# Reading a minibinder's interface with a UPF0250 protein

The surface this binder covers is a stretch of β-sheet and its adjoining loops, where aromatic and aliphatic side chains lie beside lysines. It belongs to the UPF0250 protein ENQ80_22410 from Gammaproteobacteria.

Target: MSGPDESLLEFPTDLPIKVFGRNDSDFRAAVVSIIEKHYGGAYTLAEVESKKAAYVSLTVTVRAESRAQIDAVYRELVAHELILMAL

Starting binder, 92 residues: MSKRFKELAEKAIQMLEKFKNSGPEVVVRLRSYVDEDGKNRIRMSIRIYDEDAEDEEDYDENIFFEADPDAEGGYILDITLTPEGEIYIEEN

Modelled complex:
Amino acid sequence: MSGPDESLLEFPTDLPIKVFGRNDSDFRAAVVSIIEKHYGGAYTLAEVESKKAAYVSLTVTVRAESRAQIDAVYRELVAHELILMAL
Amino acid sequence: MSKRFKELAEKAIQMLEKFKNSGPEVVVRLRSYVDEDGKNRIRMSIRIYDEDAEDEEDYDENIFFEADPDAEGGYILDITLTPEGEIYIEEN
Repeated sequence: MSGPDESLLEFPTDLPIKVFGRNDSDFRAAVVSIIEKHYGGAYTLAEVESKKAAYVSLTVTVRAESRAQIDAVYRELVAHELILMAL
Repeated sequence: MSKRFKELAEKAIQMLEKFKNSGPEVVVRLRSYVDEDGKNRIRMSIRIYDEDAEDEEDYDENIFFEADPDAEGGYILDITLTPEGEIYIEEN
């Protein structure tokens, strides 16, 4: 499972990563923990709430330094039980 | 079916597997199309129906992607997780 397959990426680049899960603090903490592990403070986060607020979509824009860094963060996001989808 | 479309379908199925023992009905529709500018696009529509929620639809989102340059429009794939925990796929 891999993230965006963009063979023309030039690094460093700002890359939006969308993640989806339940609208609770555990999901948000899992996302932030994984993102900070791979990117430290080099990210911004925007929230898109669902119509009924039971689920939430977060867009994390990271400053990616390499394809390997992108693949590593996506692998961890996809594996986490609280992260229902990473796009 | 293009590479990007197949990848998105696989991601949808993986998400539905995470829901199997949670009880919601989930429908993911993937639609390939050519937009008004002639660009190949894919729309992913995710609808989650949670029986513990007050309303019939608990989550409804459309996510848009660029498709592969060699993609063809006009494909619709519906991927459904039933309340009984079965996953099935319908091509239209």

Every structure and binding effect described here is predicted by computation, not measured.

At the start, the binder's Met15, Phe19, Met44, Ile48 and Tyr59 cover a hydrophobic patch formed by the target's Phe20, Tyr55, Leu84 and Met85. The binder's Lys11 and Lys18 hydrogen-bond to the target's backbone. All mutations are in the binder, and each mutant is built on, and compared with, the best design so far.

## Helix 1 and the supporting strands

Thr80, on strand 4, has no steady contact with the target. Does Thr80Ile compromise binding?

Result: It doesn't; binding is predicted to strengthen, and Ile80 is carried forward. It makes no steady contact either. Isoleucine suits β-strands and may stabilise the binder's own fold.

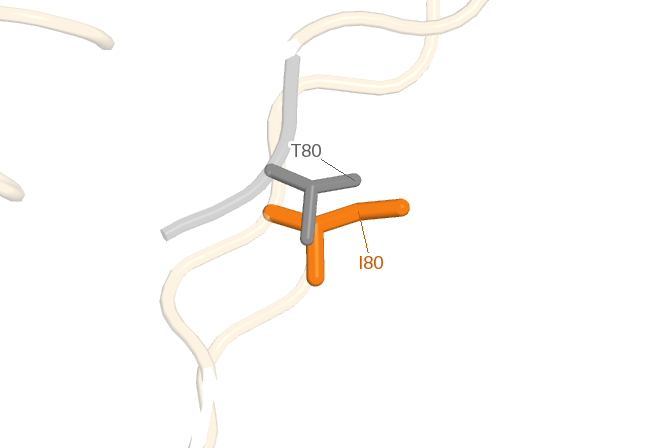
Thr80Ile, with no target residue near enough to draw; close-ups show the old side chain in gray, the new in orange and target residues in blue. Each close-up shows one of several predicted models, with close polar atoms joined by dashes; a bond that most other predictions lack is treated as absent in the text.

Val34, on strand 1, also lacks a lasting contact. What does Val34Ile do to complex formation?

Result: It is predicted to leave complex formation about the same, so Val34 stays. The extra carbon brings no contact with the target.

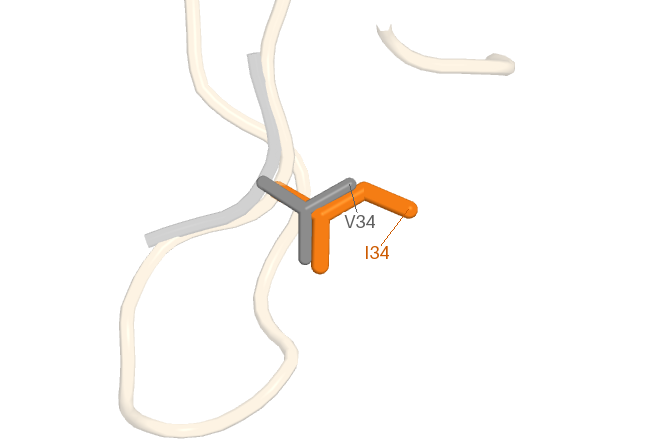
Val34Ile, with no target residue in range.

Leu8, on helix 1, grazes the target's Leu87. How should Leu8Ile bind relative to the best design so far?

Result: Binding is likely impaired. The light touch disappears, and isoleucine, which branches close to the backbone, may sit less comfortably in a helix.

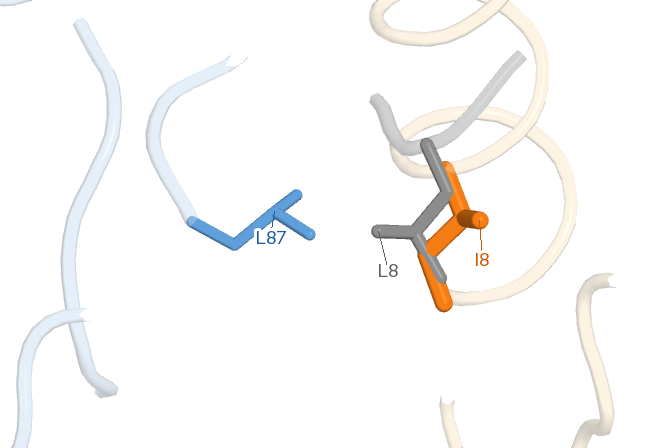
Leu8Ile beside the target's Leu87.

Besides Leu8 and its light touch on the target's Leu87, helix 1 carries Phe19, which rests against the target's Tyr55 and Leu84. Is binding enhanced by Leu8Ala/Phe19Tyr?

Result: No, it is predicted to be greatly diminished, and no reliable bound arrangement emerges. Alanine removes hydrophobic bulk and tyrosine brings a hydroxyl to a greasy patch; either could be responsible.

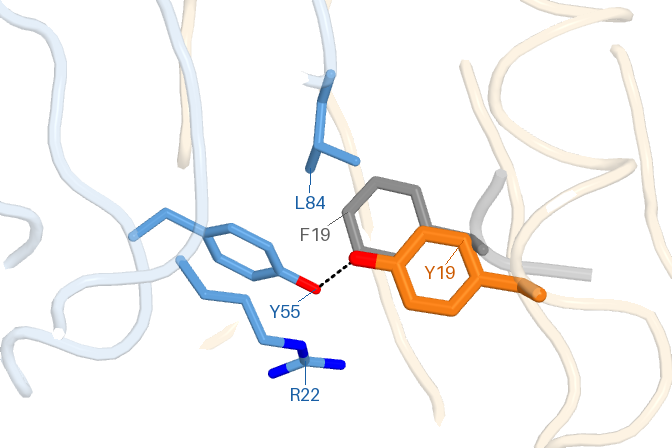
Phe19Tyr with the target's Arg22, Tyr55 and Leu84.

Glu7Gln/Phe19Ala changes that same ring, along with a glutamate that has no steady target contact. How is the favourability of binding affected?

Result: It goes down sharply in the prediction, again without a trustworthy placement of the binder. Losing the ring's cover over the target's Tyr55 and Leu84 is the likelier cause, though the mutations are not separated.

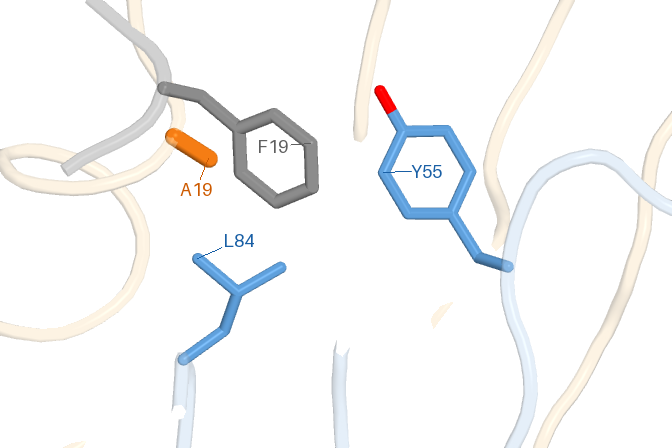
Phe19Ala, laid onto the earlier design's pose, with the target's Tyr55 and Leu84.

Glu7Arg reverses the charge at that non-contacting position. Does it compromise binding?

Result: No, predicted binding is intact but no better, so Glu7 stays. Arg7 hydrogen-bonds to the backbone of the target's Gly3 and lies against its Asp5. Contacts with this probably flexible tail may be worth little.

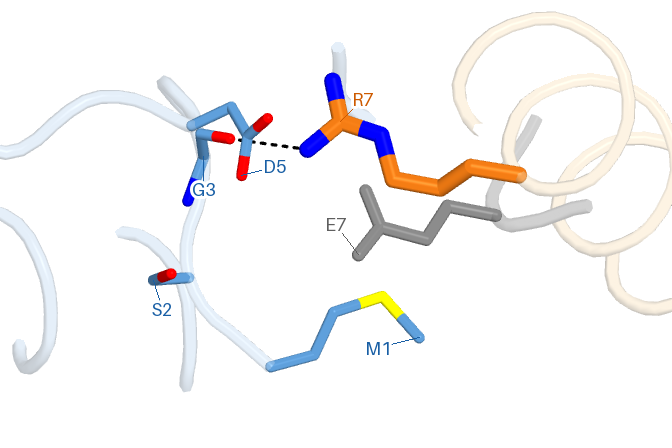
Glu7Arg near the target's Met1, Ser2, Gly3 and Asp5.

Neither Lys39 on strand 2 nor Tyr88 on strand 5 steadily touches the target. What does Lys39Glu/Tyr88Phe do to complex formation?

Result: Complex formation is predicted to be strongly favoured, and both mutations are carried forward. Neither new residue makes a steady contact, but the binder shifts. Its Asp58 forms a salt bridge with the target's Lys52, its Asp60 settles against that lysine, and its Met44 reaches the target's Leu87. Meanwhile, binder Tyr59 leaves the target's Phe20 and Tyr55, and binder Lys18 loses its bond to the backbone of the target's Val78. The benefit seems indirect and cannot be assigned to either mutation.

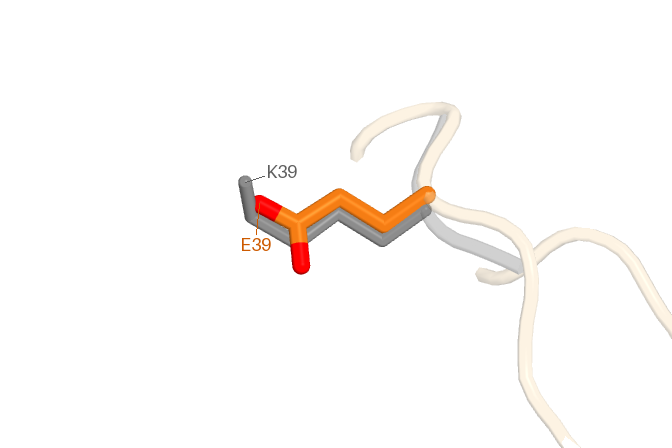
Lys39Glu, with the old binder laid onto the new pose and no target residue in range.

## Around the target's Phe20

The binder's Phe64, on strand 3, now lies against the target's Phe20, Ser57 and Leu87. How should Phe64Leu compare with the best design so far?

Result: Binding is likely impaired. Leu64 touches the target's Lys18 and Leu87 but misses its Phe20 and Ser57. The binder shifts, its Tyr59 returns to the target's Phe20 and Tyr55, and its Asp58 and Asp60 release the target's Lys52. The broad ring may help set the binder's position.

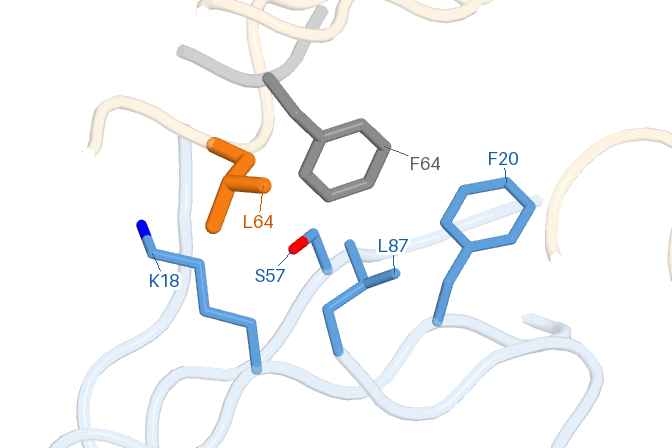
Phe64Leu with the target's Lys18, Phe20, Ser57 and Leu87.

Like Phe64, the binder's Met15 touches the target's Phe20; it also meets the target's Leu84 and Met85. Is binding enhanced by Met15Arg/Phe64Tyr?

Result: No, it is predicted to be severely diminished, with no dependable model of the complex. Burying arginine's charge in a hydrophobic patch is probably costly, but the tyrosine hydroxyl may contribute too.

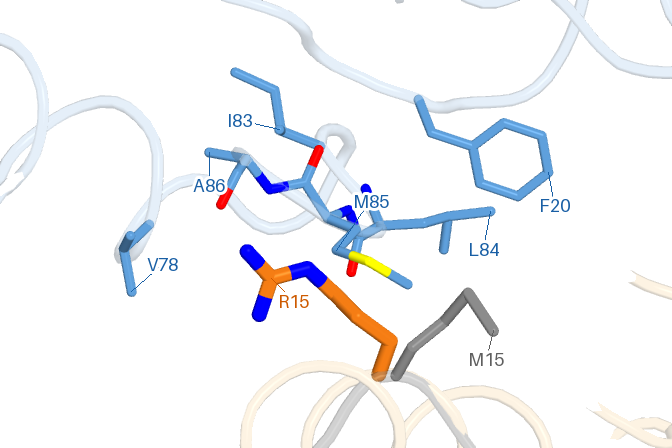
Met15Arg, laid onto the earlier design's pose, with the target's Phe20, Val78, Ile83, Leu84, Met85 and Ala86.

## The loops and the start of helix 1

The binder's Asp70 sits in a loop without a steady target contact. How does Asp70Asn affect the favourability of binding?

Result: It is essentially unaffected in the prediction, and Asp70 stays. Asn70 finds no partner either, so this charge seems unimportant.

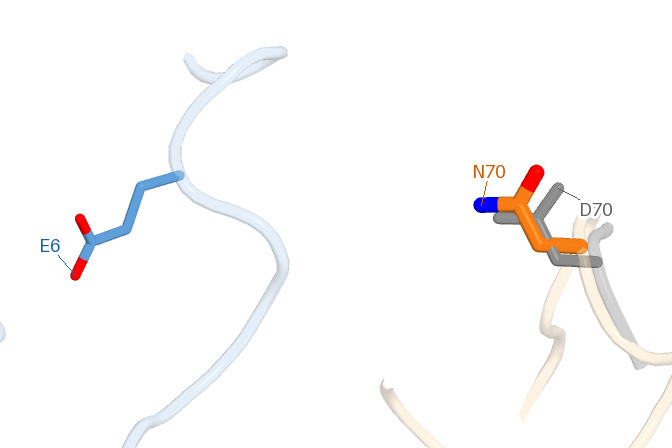
Asp70Asn near the target's Glu6.

In another loop, the binder's Asp58 forms the salt bridge with the target's Lys52. Does Asp58Ser compromise binding?

Result: Yes, predicted binding is badly compromised. Ser58 only brushes the target's Ala53. The binder shifts, its Asp60 loses the target's Lys52 and Ala54, and its Glu61 loses a backbone hydrogen bond with the target's Lys51. The salt bridge appears to hold these neighbouring contacts in place.

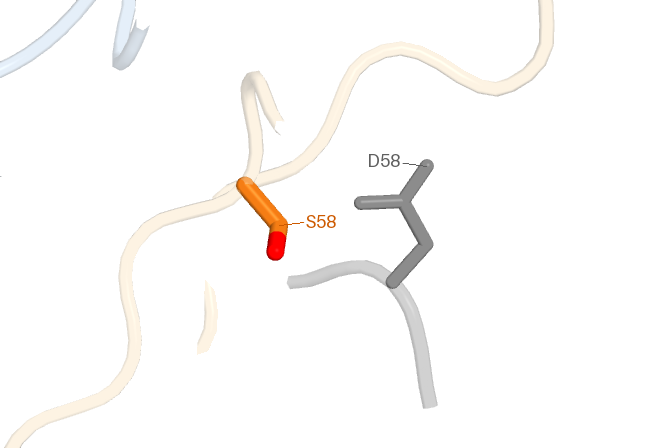
Asp58Ser, with the old binder laid onto the new pose and no target residue in range.

Lys3, near the start of helix 1, makes only glancing contact with the target's Glu6. What does Lys3Val do to complex formation?

Result: Complex formation is predicted to be strongly disfavoured. Val3 has no steady contact, and the binder moves, losing the salt bridge to the target's Lys52 and some packing on its Met85 and Leu87. Valine may unsettle the helix, but the small contact lost at position 3 does not explain so large an effect.

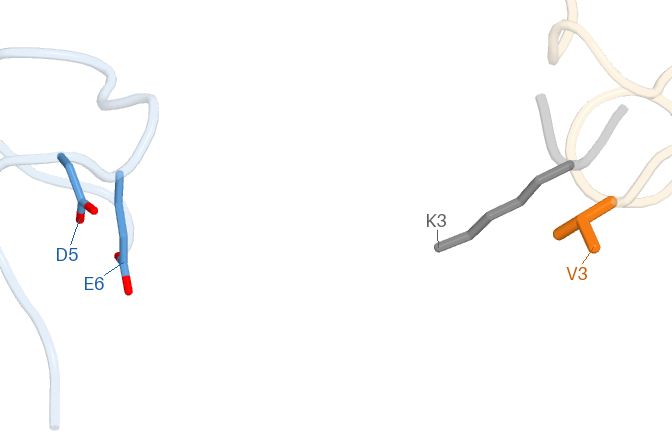
Lys3Val near the target's Asp5 and Glu6.

The binder's loop residue Tyr59 leans on the target's Lys51. How should Tyr59Phe compare with the best design so far?

Result: Binding is likely much impaired. Phe59 lies against the target's Phe20 and Ser50 instead. Without its hydroxyl, the ring may be drawn toward the hydrophobic patch, close to where it sat in the starting design.

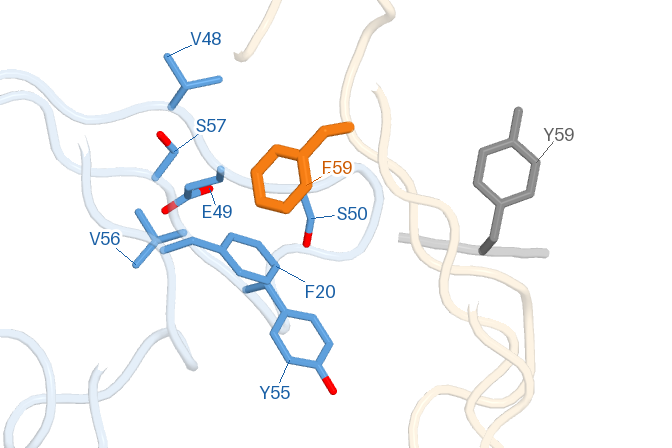
Tyr59Phe, with the old binder laid onto the new pose, among target residues including Phe20, Ser50 and Tyr55.

## Strand 3 and the target's sheet

While the binder's Asp58 pairs with the target's Lys52, its Glu61 shares a backbone hydrogen bond with the target's Lys51. Is binding enhanced by Asp58Glu/Glu61Lys?

Result: No, it is predicted to be greatly diminished. Glu58 hardly reaches the target's Lys52, Lys61 only skims its Glu49, and binder Asp60 also slips off Lys52. Glutamate may be too long for the salt bridge, or the new positive charge may be unwelcome beside the target's lysines.

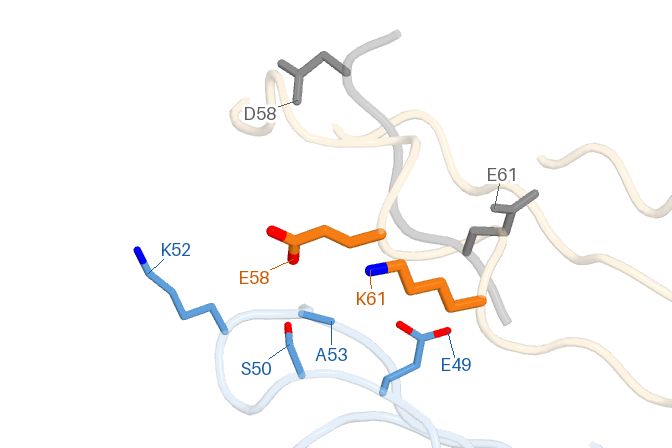
Asp58Glu/Glu61Lys, with the old binder laid onto the new pose, near the target's Glu49, Ser50, Lys52 and Ala53.

The binder's Asp60 hydrogen-bonds to the target's Ser50 and to the backbone of its Lys51, Lys52 and Ala54. The binder's Arg4 just brushes the target's Leu87. How does Arg4Trp/Asp60Leu affect the favourability of binding?

Result: It is predicted to fall steeply. Trp4 has no steady contact, while Leu60 lies against the target's Phe20, Val48, Ser50, Val56 and Ser57. The binder shifts, and its Lys11 loses hold of the target's Met85, Ala86 and Leu87. The new packing probably cannot replace aspartate's hydrogen bonds, although Trp4 may share the blame.

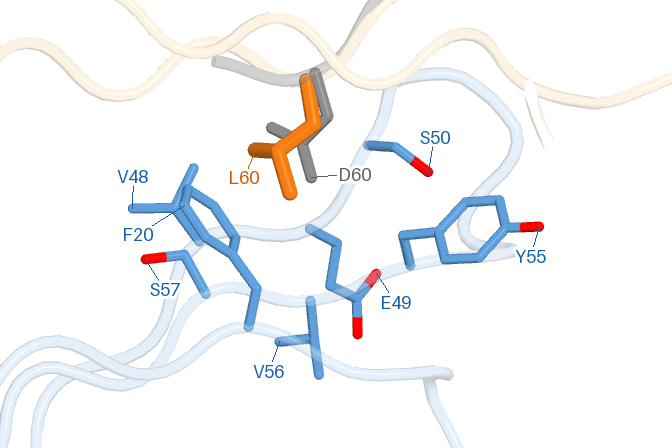
Asp60Leu, with the old binder laid onto the new pose, among target residues including Phe20, Val48, Ser50, Val56 and Ser57.

Lys18Arg/Asp60Thr changes that aspartate together with the binder's Lys18, which bonds to the backbone of the target's Ile83 and rests on its Leu84. Does the pair compromise binding?

Result: Yes, heavily, according to the prediction. Arg18 keeps those contacts and adds a bond to the backbone of the target's Glu81. Thr60 merely rests against the target's Ser50, and the backbone bond between binder Glu61 and target Lys51 disappears. This again points to the loss of Asp60, though it is never changed alone.

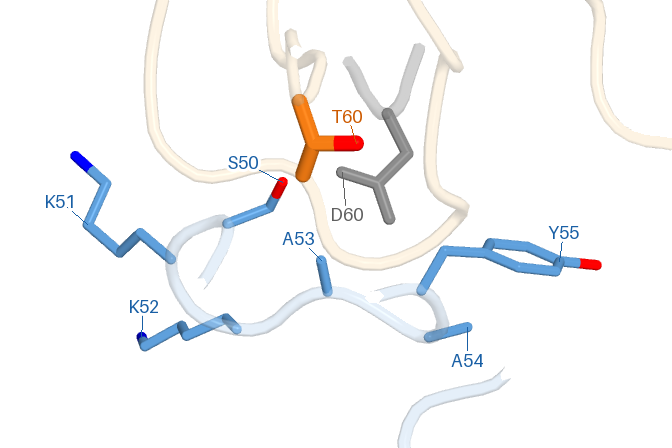
Asp60Thr with the target's Ser50, Lys51, Lys52, Ala53, Ala54 and Tyr55.

The binder's Asn62 sits against the target's Phe20 and Ser50. What does Asn62Met do to complex formation?

Result: Complex formation is predicted to be favoured, and Met62 is carried forward. It keeps both contacts and extends to the target's Val48, Glu49, Val56 and Ser57. A flexible, nonpolar chain probably fills this spot better than a short amide. That seems to outweigh the loss of contacts between binder Lys11 and target Leu87, and between binder Phe65 and target Lys18.

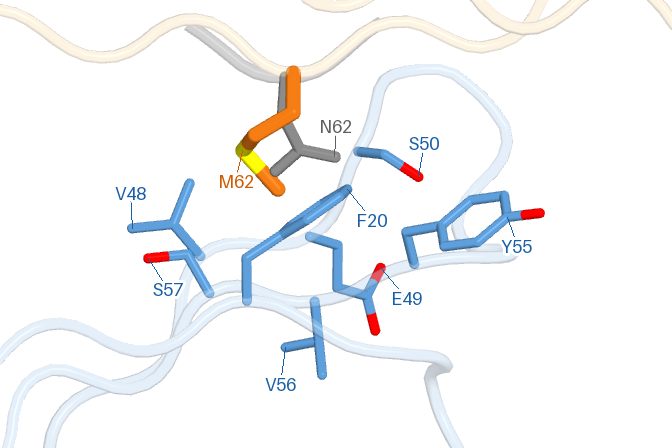
Asn62Met among target residues including Phe20, Val48, Glu49, Ser50, Val56 and Ser57.

The binder's Phe65 now only grazes the target's Lys18. How should Phe65Trp compare with the best design so far?

Result: Binding is likely comparable, so Phe65 stays. The larger ring finds no steady contact with the target.

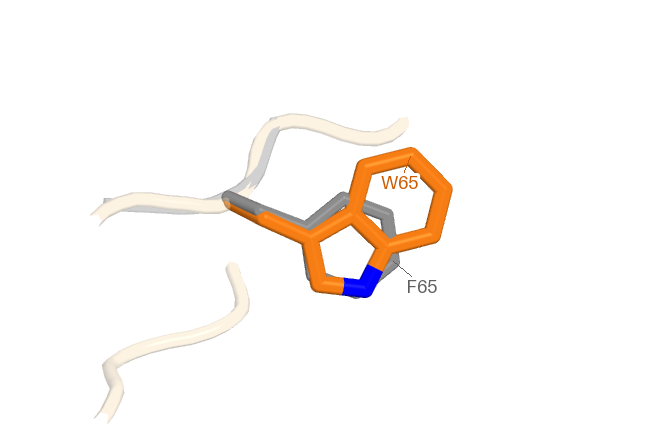
Phe65Trp, with no target residue in range.

## What this target wants

The best design overall carries Lys39Glu/Asn62Met/Thr80Ile/Tyr88Phe. It is predicted to bind far better than the starting design, with a confidently modelled interface.

Final binder: MSKRFKELAEKAIQMLEKFKNSGPEVVVRLRSYVDEDGENRIRMSIRIYDEDAEDEEDYDEMIFFEADPDAEGGYILDIILTPEGEIFIEEN

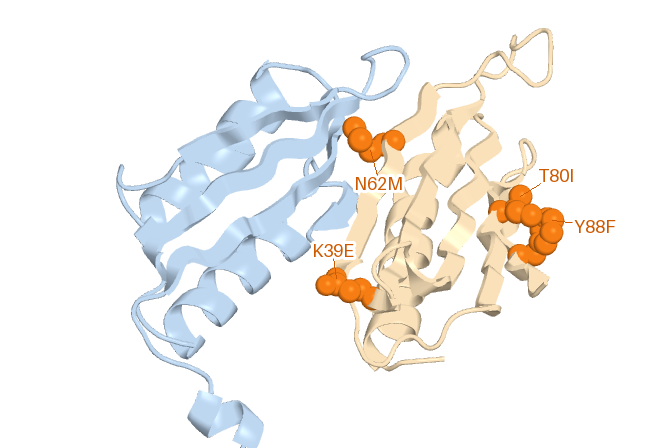
The final complex, with the target in pale blue, the binder in pale orange and the side chains that differ from the start as orange spheres.

The predictions favour nonpolar cover over the target's Phe20, Tyr55, Leu84, Met85 and Leu87, supplied by the binder's Met15, Phe19, Met44, Ile46 and Ile48. On strand 3, they favour phenylalanine at 64 and methionine at 62, which reaches the target's Val48 and Val56.

The target's loop from Ser50 to Ala54 calls for different chemistry: aspartate at binder position 58 for the salt bridge, aspartate at 60 for hydrogen bonds, and a backbone bond from Glu61, with tyrosine kept at 59. On the other side of the patch, the binder's Lys11 and Lys18 bond to the backbone of the target's Ala86 and Ile83.

The predictions argue against replacing either aspartate, shrinking the interface rings or adding polar groups to the hydrophobic patch, though much of that evidence comes from paired mutations. They also disfavour β-branched residues at helix positions 3 and 8. Extra contacts alone bring no guarantee, while changes away from the interface can matter, apparently through the binder's fold or how it sits on the target.